# A nanobody against a DUF1488 family protein

A phenylalanine on a helix was the only aromatic residue at this site on the target, a DUF1488 family protein from Roseobacteraceae. Beside it ran a strand with backbone available for pairing. All structures and binding effects described here were predicted by computation, and none was measured.

Target sequence: MSIMIVTERDGPATINVSLEDNLNLKATASRAFIDQHVGEGANGNRVTQWFTERSSAVEAAVKAKHDGGTAEAPFDQLTLEGMQ

Starting nanobody: QVQLVETGGGLVQAGGSLRLSCAASGNTSDVDMTGWFRQAPGKQRELVAAISSDGSTNYADSVKGRFTISRDNTKGSVYLQMNSLKPEDTAVYYCAAMRRIGNVISVLYWGRGTQVTVSS

Predicted complex (target, then binder):
């Protein structure tokens, strides 16, 4: 498992998933996503805790989106870079 | 509160080198990683390099082998040595003080940023 999630105060979270063969996926959890699912105006500690508890699920969802499969809610709402 | 001040940015020709410095002041007890992000026009900020309190380092794939992050424990400064610069490295570079819990990195403090411009 090779995931790194970068959070910042009042901003989105950036999700980086490293796959085999030097393939790297990048996804974004928007501020709106964070407000809806973590909590309106959630501070950095709450956001960090929320993602820490769910990092495996986030990784699986990003991989599913890349592979054309179905990502589990709420991570179906993540935006994969280079898609759309 | 922590204040981060970057120095060392500037204009350089492709193939050249620059060394960025980040000086921290204030209470850094919550900080266990320091590093550099960069943001090119129209792009999201991306992690370039980070160094943890235990000395371990992380690099973006695009800079591996060209950039080196280091820390002077006596001065408490963090440096980014940038060699073999390419026009694609042109960006504002931000020092960031961070806390890591597992796979999540929280940016606690940002510097003002320093412009690096690499001409062809």
């Amino acid at each position: 498992m090779s995931i790194m999630i970068v959070t910042e105060r009042d901003g989105p979270a950036t999700i980086n998933v490293s796959l085999e063969d030097n393939l790297n996926l990048k996804a974004t959890a928007s501020r709106a996503f964070i407000d809806q699912h973590v909590g309106e105006g959630a501070n950095g500690n709450r956001v960090t805790q929320w993602f820490t508890e769910r990092s495996s699920a986030v990784e699986a969802a990003v991989k599913a989106k890349h592979d054309g499969g179905t990502a589990e809610a709420p991570f179906d709402q993540l935006t994969l870079e280079g898609m759309q | 509160q922590v204040q981060l001040v970057e120095t060392g940015g500037g204009l350089v020709q492709a193939g050249g080198s620059l060394r960025l410095s980040c000086a921290a002041s204030g209470n850094t007890s919550d900080v266990d990683m320091t590093g550099w992000f960069r943001q090119a026009p129209g792009k999201q900020r991306e992690l370039v390099a980070a160094i943890s309190s235990d000395g371990s380092t992380n690099y973006a794939d695009s800079v591996k082998g060209r950039f080196t992050i280091s820390r002077d424990n006596t001065k408490g400064s963090v440096y980014l040595q940038m060699n073999s610069l390419k026009p694609e490295d042109t960006a504002v570079y931000y020092c960031a003080a961070m806390r890591r819990i597992g796979n999540v990195i929280s940016v606690l403090y940002w510097g003002r940023g320093t412009q690096v411009t690499v001409s062809s």

Numbering runs sequentially along each chain and follows no antibody scheme. The nanobody's CDR3 lay along the target's Ile3 to Thr7, making backbone hydrogen bonds to Ile5 and Thr7, while its Val104 reached the helix at Thr48, Phe51 and Thr52. From the framework, Phe37, Leu47, Asp61 and Trp110 met the target's Val6, Met4, Asn24 and Glu8, respectively. Every mutation below was in CDR3, and each variant was built on the running best and compared with it.

## Ile105Trp

The nanobody's Ile105 packed against the target's Met4 and paired through its backbone with Ile5 and Thr7. Tryptophan here was predicted to destabilize the complex severely. No reliable pose emerged, so the contacts could not explain the loss, and the starting design stood.

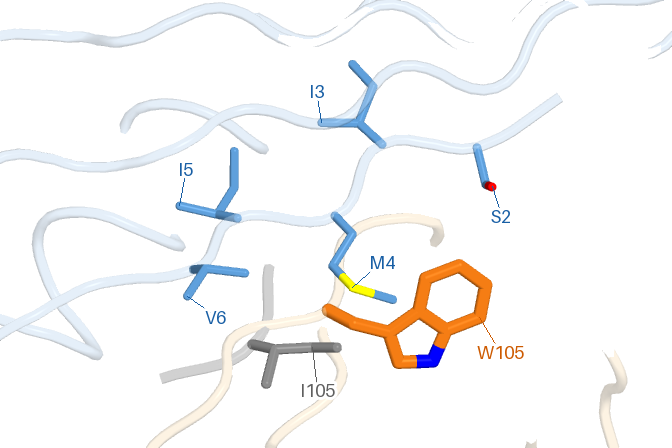
Ile105Trp near the target's Met4, Ile5 and Val6, with the old side chain gray, the new one orange and target residues blue. Here and below, any dashes link polar atoms that lie close in one sampled model; only those that persist from model to model count as bonds in the text.

## Ile101Thr, Ile105Thr and Ser106Ala

Alongside Ile105, this variant changed Ile101, which rested on the target's Thr48, and Ser106, which hydrogen-bonded to Thr7 and Thr48. It was predicted to bind far worse and could not be placed with confidence. Giving up hydrophobic surface and a bonding hydroxyl together may have cost too much.

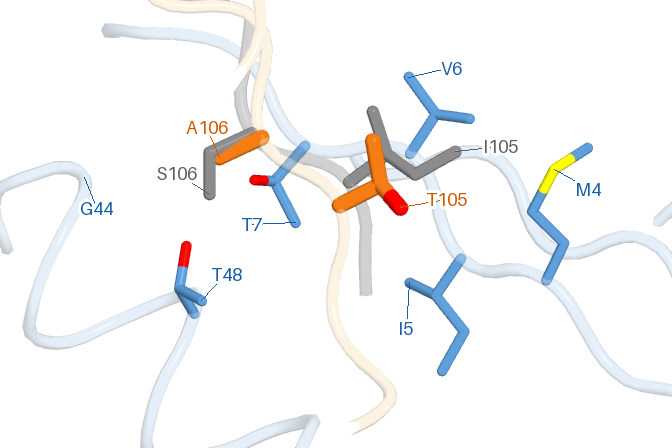
Ile105Thr and Ser106Ala, laid onto the earlier pose near the target's Met4, Thr7 and Thr48.

## Asn103Asp

Asn103 lay against the target's Ile3 and made a backbone hydrogen bond to Ile5. Aspartate was predicted to be advantageous, and this variant became the running best. Asp103 kept both contacts and also packed against and hydrogen-bonded to Ser55 on the target's helix. A carboxylate is a good acceptor for a serine hydroxyl, so it probably added an anchor with almost no change in size.

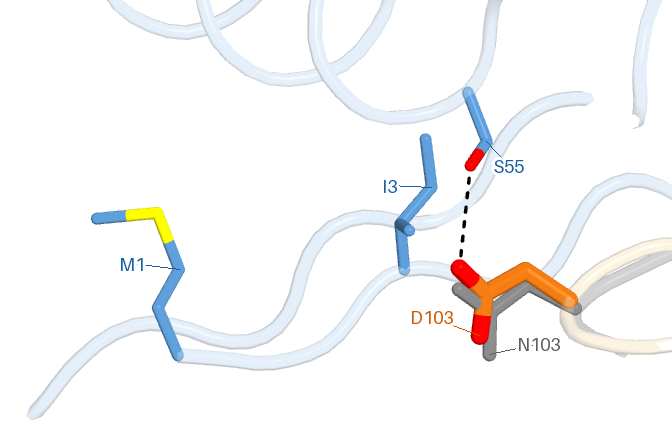
Asn103Asp beside the target's Ile3 and Ser55.

## Ile105Trp, Ser106Asp and Val107Ile

These neighbors followed the target's strand: Ile105 at Met4, Ser106 bonded to Thr7 and Thr48, and Val107 paired with the Thr7 backbone. Together the mutations were predicted to stabilize the complex, and all joined Asp103 in the running best.

Trp105 preserved the Met4 contact and backbone pairing. Asp106 still bonded to Thr7 but now packed against Thr48, and Ile107 added packing on Val6 and Glu8. Elsewhere, the nanobody's Ile101 gained a backbone hydrogen bond to the target's Thr52, Val104 reached Thr7, and Trp110 bonded to Glu8, while a bond from its Gln44 to the target's Thr28 disappeared. No single mutation could take the credit. Since tryptophan alone had fared badly, its value apparently depended on its neighbors.

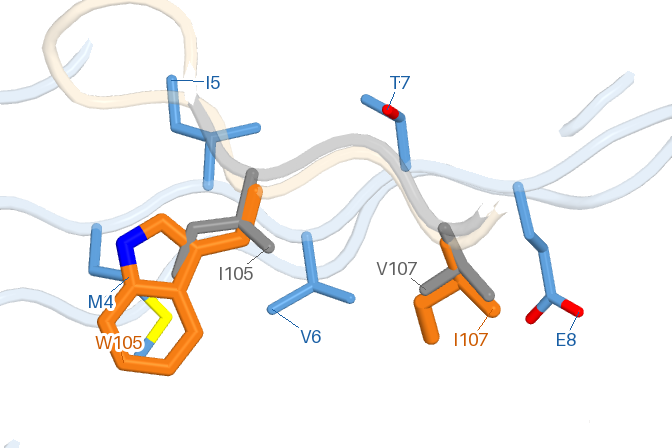
Ile105Trp and Val107Ile along the target's strand from Met4 to Glu8.

## Ile107Met

Ile107 covered the target's Val6 and Glu8 and paired with Thr7. Methionine was predicted to be highly damaging, with no dependable pose. It is also hydrophobic, but its flexible, unbranched chain may have supported the strand less well than a β-branched one.

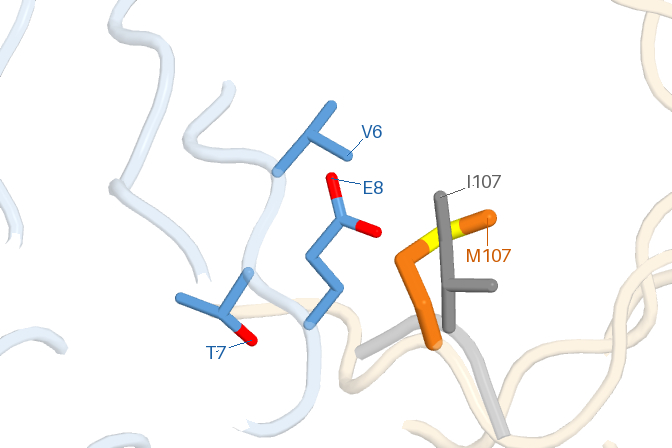
Ile107Met, superimposed on the earlier pose by the target's Val6, Thr7 and Glu8.

## Asp106Ser

Asp106, bonded to the target's Thr7 and resting on Thr48, was returned to serine. The model predicted much worse binding and settled on no clear arrangement. Serine had made hydrogen bonds here in the starting design, so the preference for aspartate may have been specific to the remodelled loop.

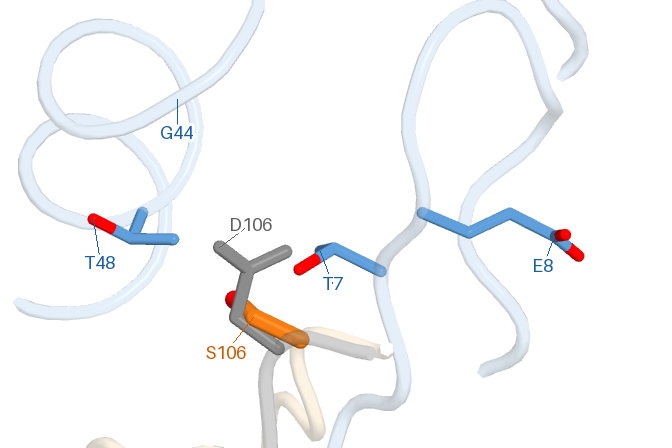
Asp106Ser, overlaid on the earlier pose near the target's Thr7 and Thr48.

## Val104Pro

Val104 bridged the target's strand and helix, touching Thr7, Thr48, Phe51 and Thr52. With proline, the complex was predicted to be strongly destabilized, and the pose became uncertain. Proline lacks an amide hydrogen and restricts the backbone, which probably suited the middle of a paired segment poorly.

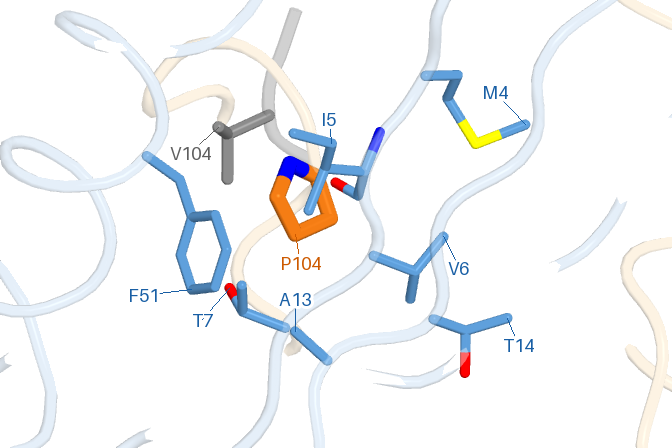
Val104Pro, laid onto the earlier pose near the target's Ile5, Thr7 and Phe51.

## Ile101Val, Asp106Asn and Ile107Thr

Ile101 met the target's Thr48 and Thr52, Asp106 its Thr7 and Thr48, and Ile107 its Val6 to Glu8. Conservative as they looked, these mutations were predicted to weaken binding greatly. No trustworthy pose remained to show whether smaller side chains, lost charge or added polarity mattered most.

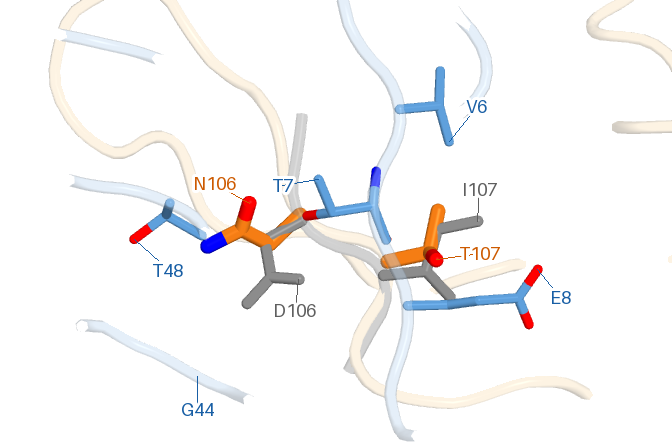
Ile107Thr and Asp106Asn, superimposed on the earlier pose by the target's Val6, Thr7 and Thr48.

## Arg99Lys, Asp106Gly and Ile107Pro

In the running best, Arg99 hydrogen-bonded to the target's Asn45, while Asp106 and Ile107 both bonded to Thr7. This combination was predicted to be very damaging and yielded no convincing complex. Flexible glycine followed by proline could have disrupted the strand pairing, though lysine's share was unknown.

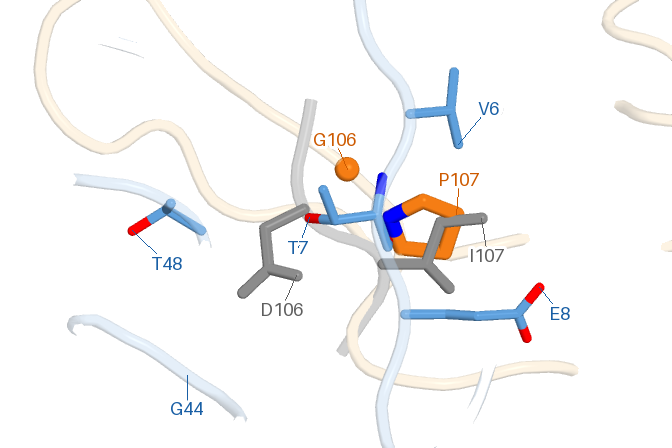
Ile107Pro and Asp106Gly, overlaid on the earlier pose near the target's Thr7, Glu8 and Thr48.

## Ile107Gln

Glutamine replaced the isoleucine lying over the target's Val6 and Glu8. Predicted binding fell sharply, and the nanobody's placement was unresolved. A flexible polar side chain was presumably a poor partner for valine, and like methionine it lacked β-branching.

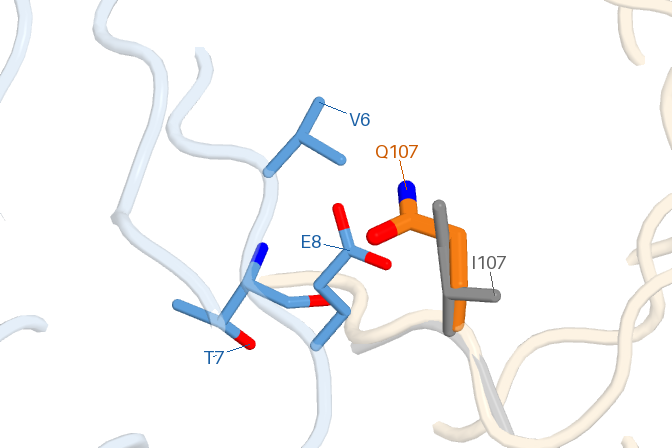
Ile107Gln, laid onto the earlier pose beside the target's Val6 and Glu8.

## Trp105Ile

Trp105, packed on the target's Met4 and paired with Ile5 and Thr7, reverted to isoleucine. The reversion was predicted to destabilize the complex substantially. Ile105 retained only the backbone pairing with Ile5. Ile101 lost its bond to the target's Thr52, and Val104 exchanged Thr7 for Ile5. In this loop, unlike the starting one, the large ring seemed to help hold the neighboring contacts in place.

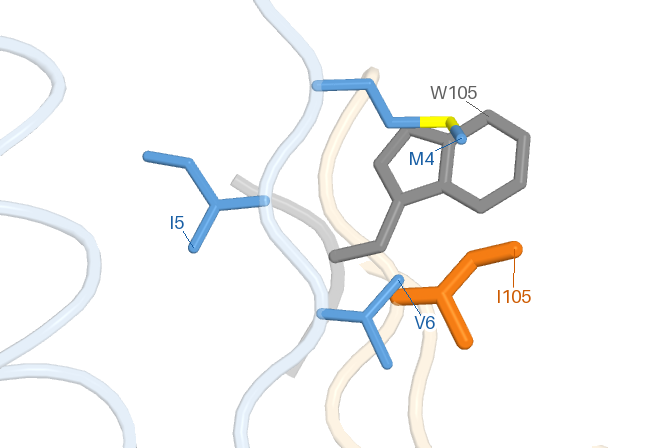
Trp105Ile next to the target's Met4, Ile5 and Val6.

## Asp103His, Trp105Thr and Ile107Phe

These alternating positions met the target at Ile3 and Ser55, at Met4, and at Val6 and Glu8, and each paired with its backbone. The variant was predicted to bind much worse, with no credible pose. Losing the carboxylate, shrinking position 105 and enlarging position 107 could each have contributed.

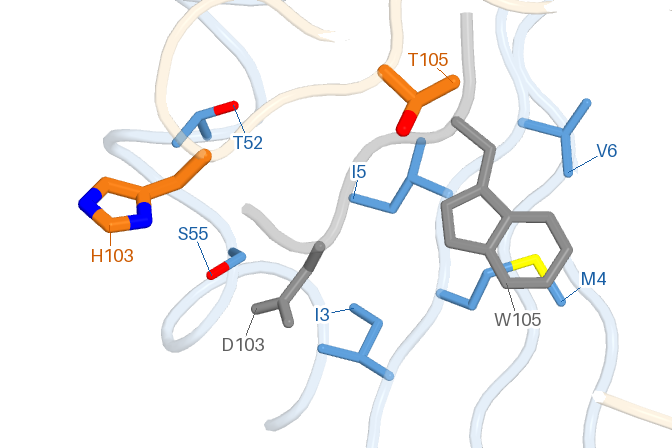
Trp105Thr and Asp103His, superimposed on the earlier pose near the target's Ile3, Met4 and Ser55.

## Asp103Tyr, Asp106Gly and Ile107Tyr

Asp103 and Asp106 bonded to the target's Ser55 and Thr7, respectively, and Ile107 covered Val6. Replacing them was predicted to be severely damaging. The binding mode was left undefined, perhaps because both carboxylates were gone and bulky rings had replaced compact side chains.

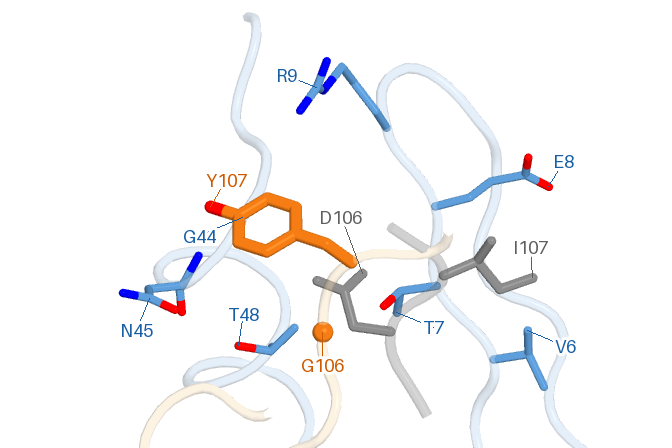
Ile107Tyr and Asp106Gly, overlaid on the earlier pose by the target's Val6, Glu8 and Thr48.

## Asp103Trp

Here Asp103 alone changed, at its contact with the target's Ile3, Ile5 and Ser55. Tryptophan was predicted to bind far worse. It spread across Ile3, Met4, Ile5, Thr52 and Ser55 and kept the backbone pairing, and Trp105 reached Val6. However, the Ser55 hydrogen bond vanished, Ile101 lost its bond to Thr52, and Val104 left Thr7 and Phe51. The ring apparently gained its contacts at the expense of the loop's fit against the helix.

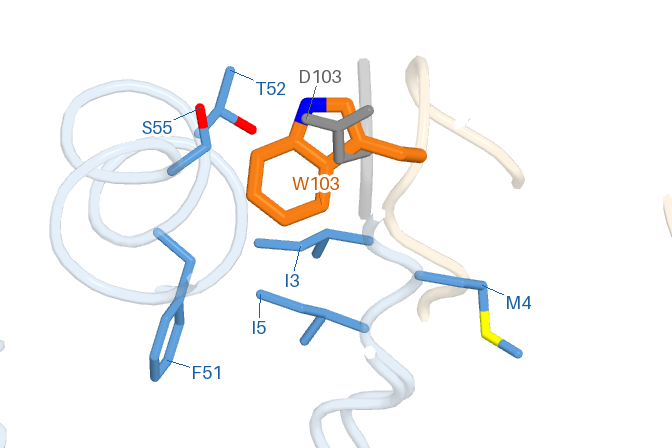
Asp103Trp among the target's Ile3, Phe51, Thr52 and Ser55.

## Arg99Ser, Asp103Ala and Val104Ser

Arg99 bonded to the target's Asn45 and Asp103 to Ser55, while Val104 sat against Phe51 and the nearby threonines. The smaller residues were predicted to destabilize the complex, though less drastically than most other losing variants.

The pose shifted. Ser99 had no lasting contact, Ala103 only grazed the target's Met4, and Ser104 packed on Ile5 and bonded to its backbone. Ile101 reached Asn45, and Trp105 gained Val6 and a backbone bond to Thr7. Against that, the nanobody's Asp61, Ile101 and Asp106 lost their links to Asn24, Thr52 and Thr48, respectively. The loop seemed to keep the strand while losing much of the helix.

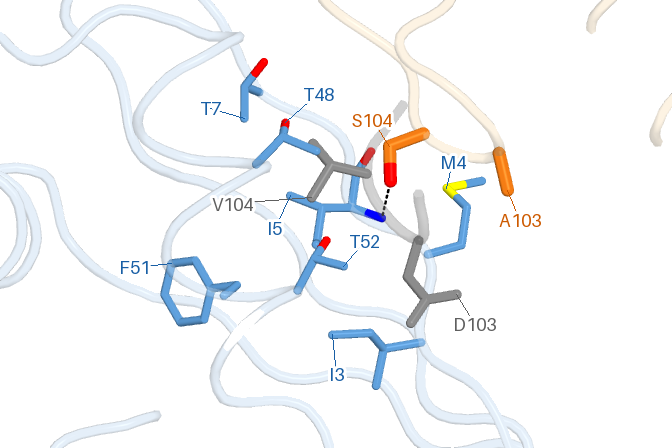
Val104Ser and Asp103Ala near the target's Ile3, Ile5 and Phe51.

## Trp105Thr, Asp106Ser and Ile107Gln

This stretch followed the target from Met4 to Glu8 and touched Thr48. Making it uniformly neutral and polar was predicted to destabilize the complex greatly, and no firm pose was found. That agreed with the large predicted losses from Asp106Ser and Ile107Gln individually.

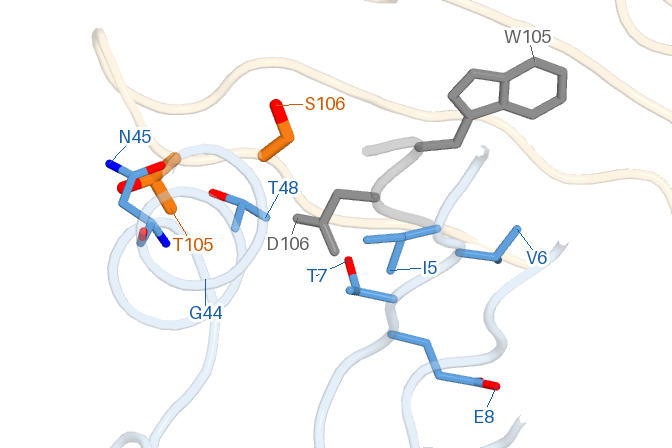
Asp106Ser and Trp105Thr, laid onto the earlier pose near the target's Ile5, Thr7 and Thr48.

## Ile107Arg

Ile107 packed on the target's Val6 and the acidic Glu8. Arginine in its place was predicted to be heavily damaging. With the pose in doubt, there was no evidence for a salt bridge to Glu8, and compact hydrophobic packing again looked more useful.

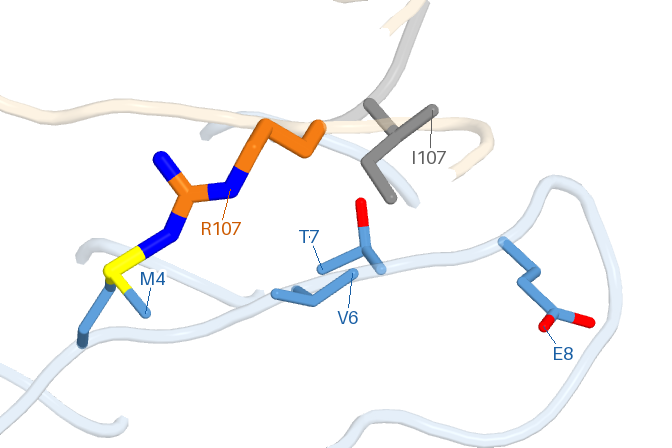
Ile107Arg beside the target's Val6, Thr7 and Glu8.

## Asp103His, Asp106Ala and Ile107Val

The aspartates had bonded to the target's Ser55 and Thr7, and Ile107 had covered Val6 and Glu8. Much worse binding was predicted for this variant, which had no well-defined pose. Valine had paired with the strand in the starting design, making the lost carboxylates plausible causes, but the effects were not separated.

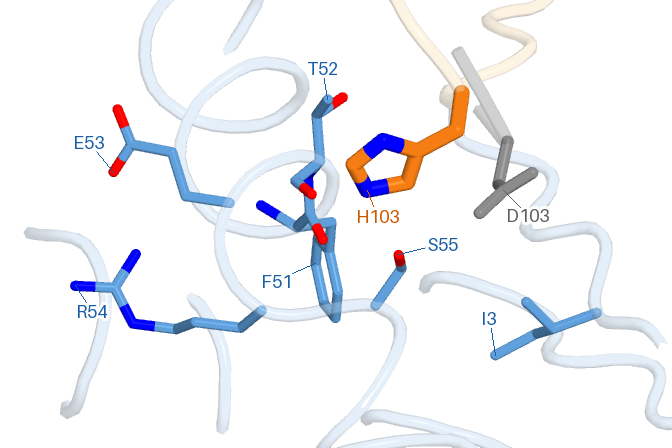
Asp103His, superimposed on the earlier pose near the target's Phe51, Thr52 and Ser55.

## Trp105Leu

Leucine replaced the tryptophan resting on the target's Met4. It was predicted to bind worse, although the loss was milder than with isoleucine. Leu105 kept Met4 and the backbone pairing and added Val6. Yet Val104 traded Thr7 for Ile5, Asp106 left Thr48, and the nanobody's Asp61 lost its bond to the target's Asn24. Leucine seemed to satisfy the local packing without seating the rest of the interface as well.

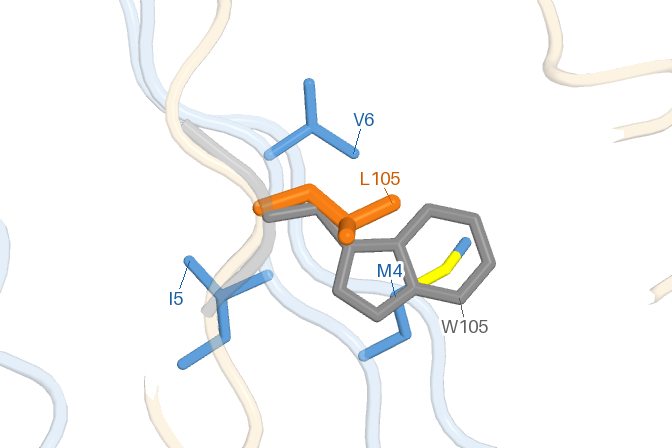
Trp105Leu by the target's Met4, Ile5 and Val6.

## The final design

The best design overall carried Asn103Asp, Ile105Trp, Ser106Asp and Val107Ile. It was predicted to bind far better than the starting nanobody, and its interface was modelled with confidence.

Final sequence: QVQLVETGGGLVQAGGSLRLSCAASGNTSDVDMTGWFRQAPGKQRELVAAISSDGSTNYADSVKGRFTISRDNTKGSVYLQMNSLKPEDTAVYYCAAMRRIGDVWDILYWGRGTQVTVSS

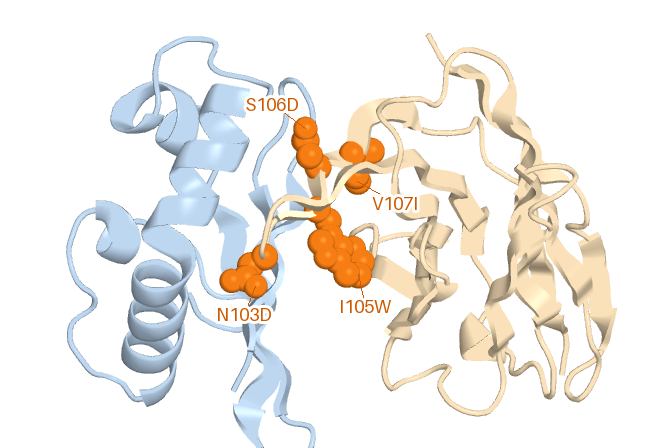
The final complex, with the target pale blue, the nanobody pale orange and side chains that differ from the start as orange spheres.

## What this target wants from a binder

The predictions favored a CDR3 whose positions 103, 105 and 107 paired with the target's backbone at Ile5 and Thr7. Position 103 did best as aspartate, bonding to Ser55, and 104 as a compact hydrophobic valine against Phe51 and the surrounding threonines. Tryptophan at 105 covered Met4, aspartate at 106 met Thr7 and Thr48, and β-branched isoleucine at 107 covered Val6 and Glu8. These last three were best treated as a set, since tryptophan was unfavorable in the starting loop.

Around that core, the nanobody's Arg99 and Ile101 held the target's helix at Asn45, Thr48 and Thr52, while its Phe37, Asp61 and Trp110 met Val6, Asn24 and Glu8. The predictions argued against proline in the paired segment, a bulky ring at 103, and long, flexible or polar side chains at 107. Once the loop had been remodelled, they also disfavored shrinking Trp105 or giving up Asp106.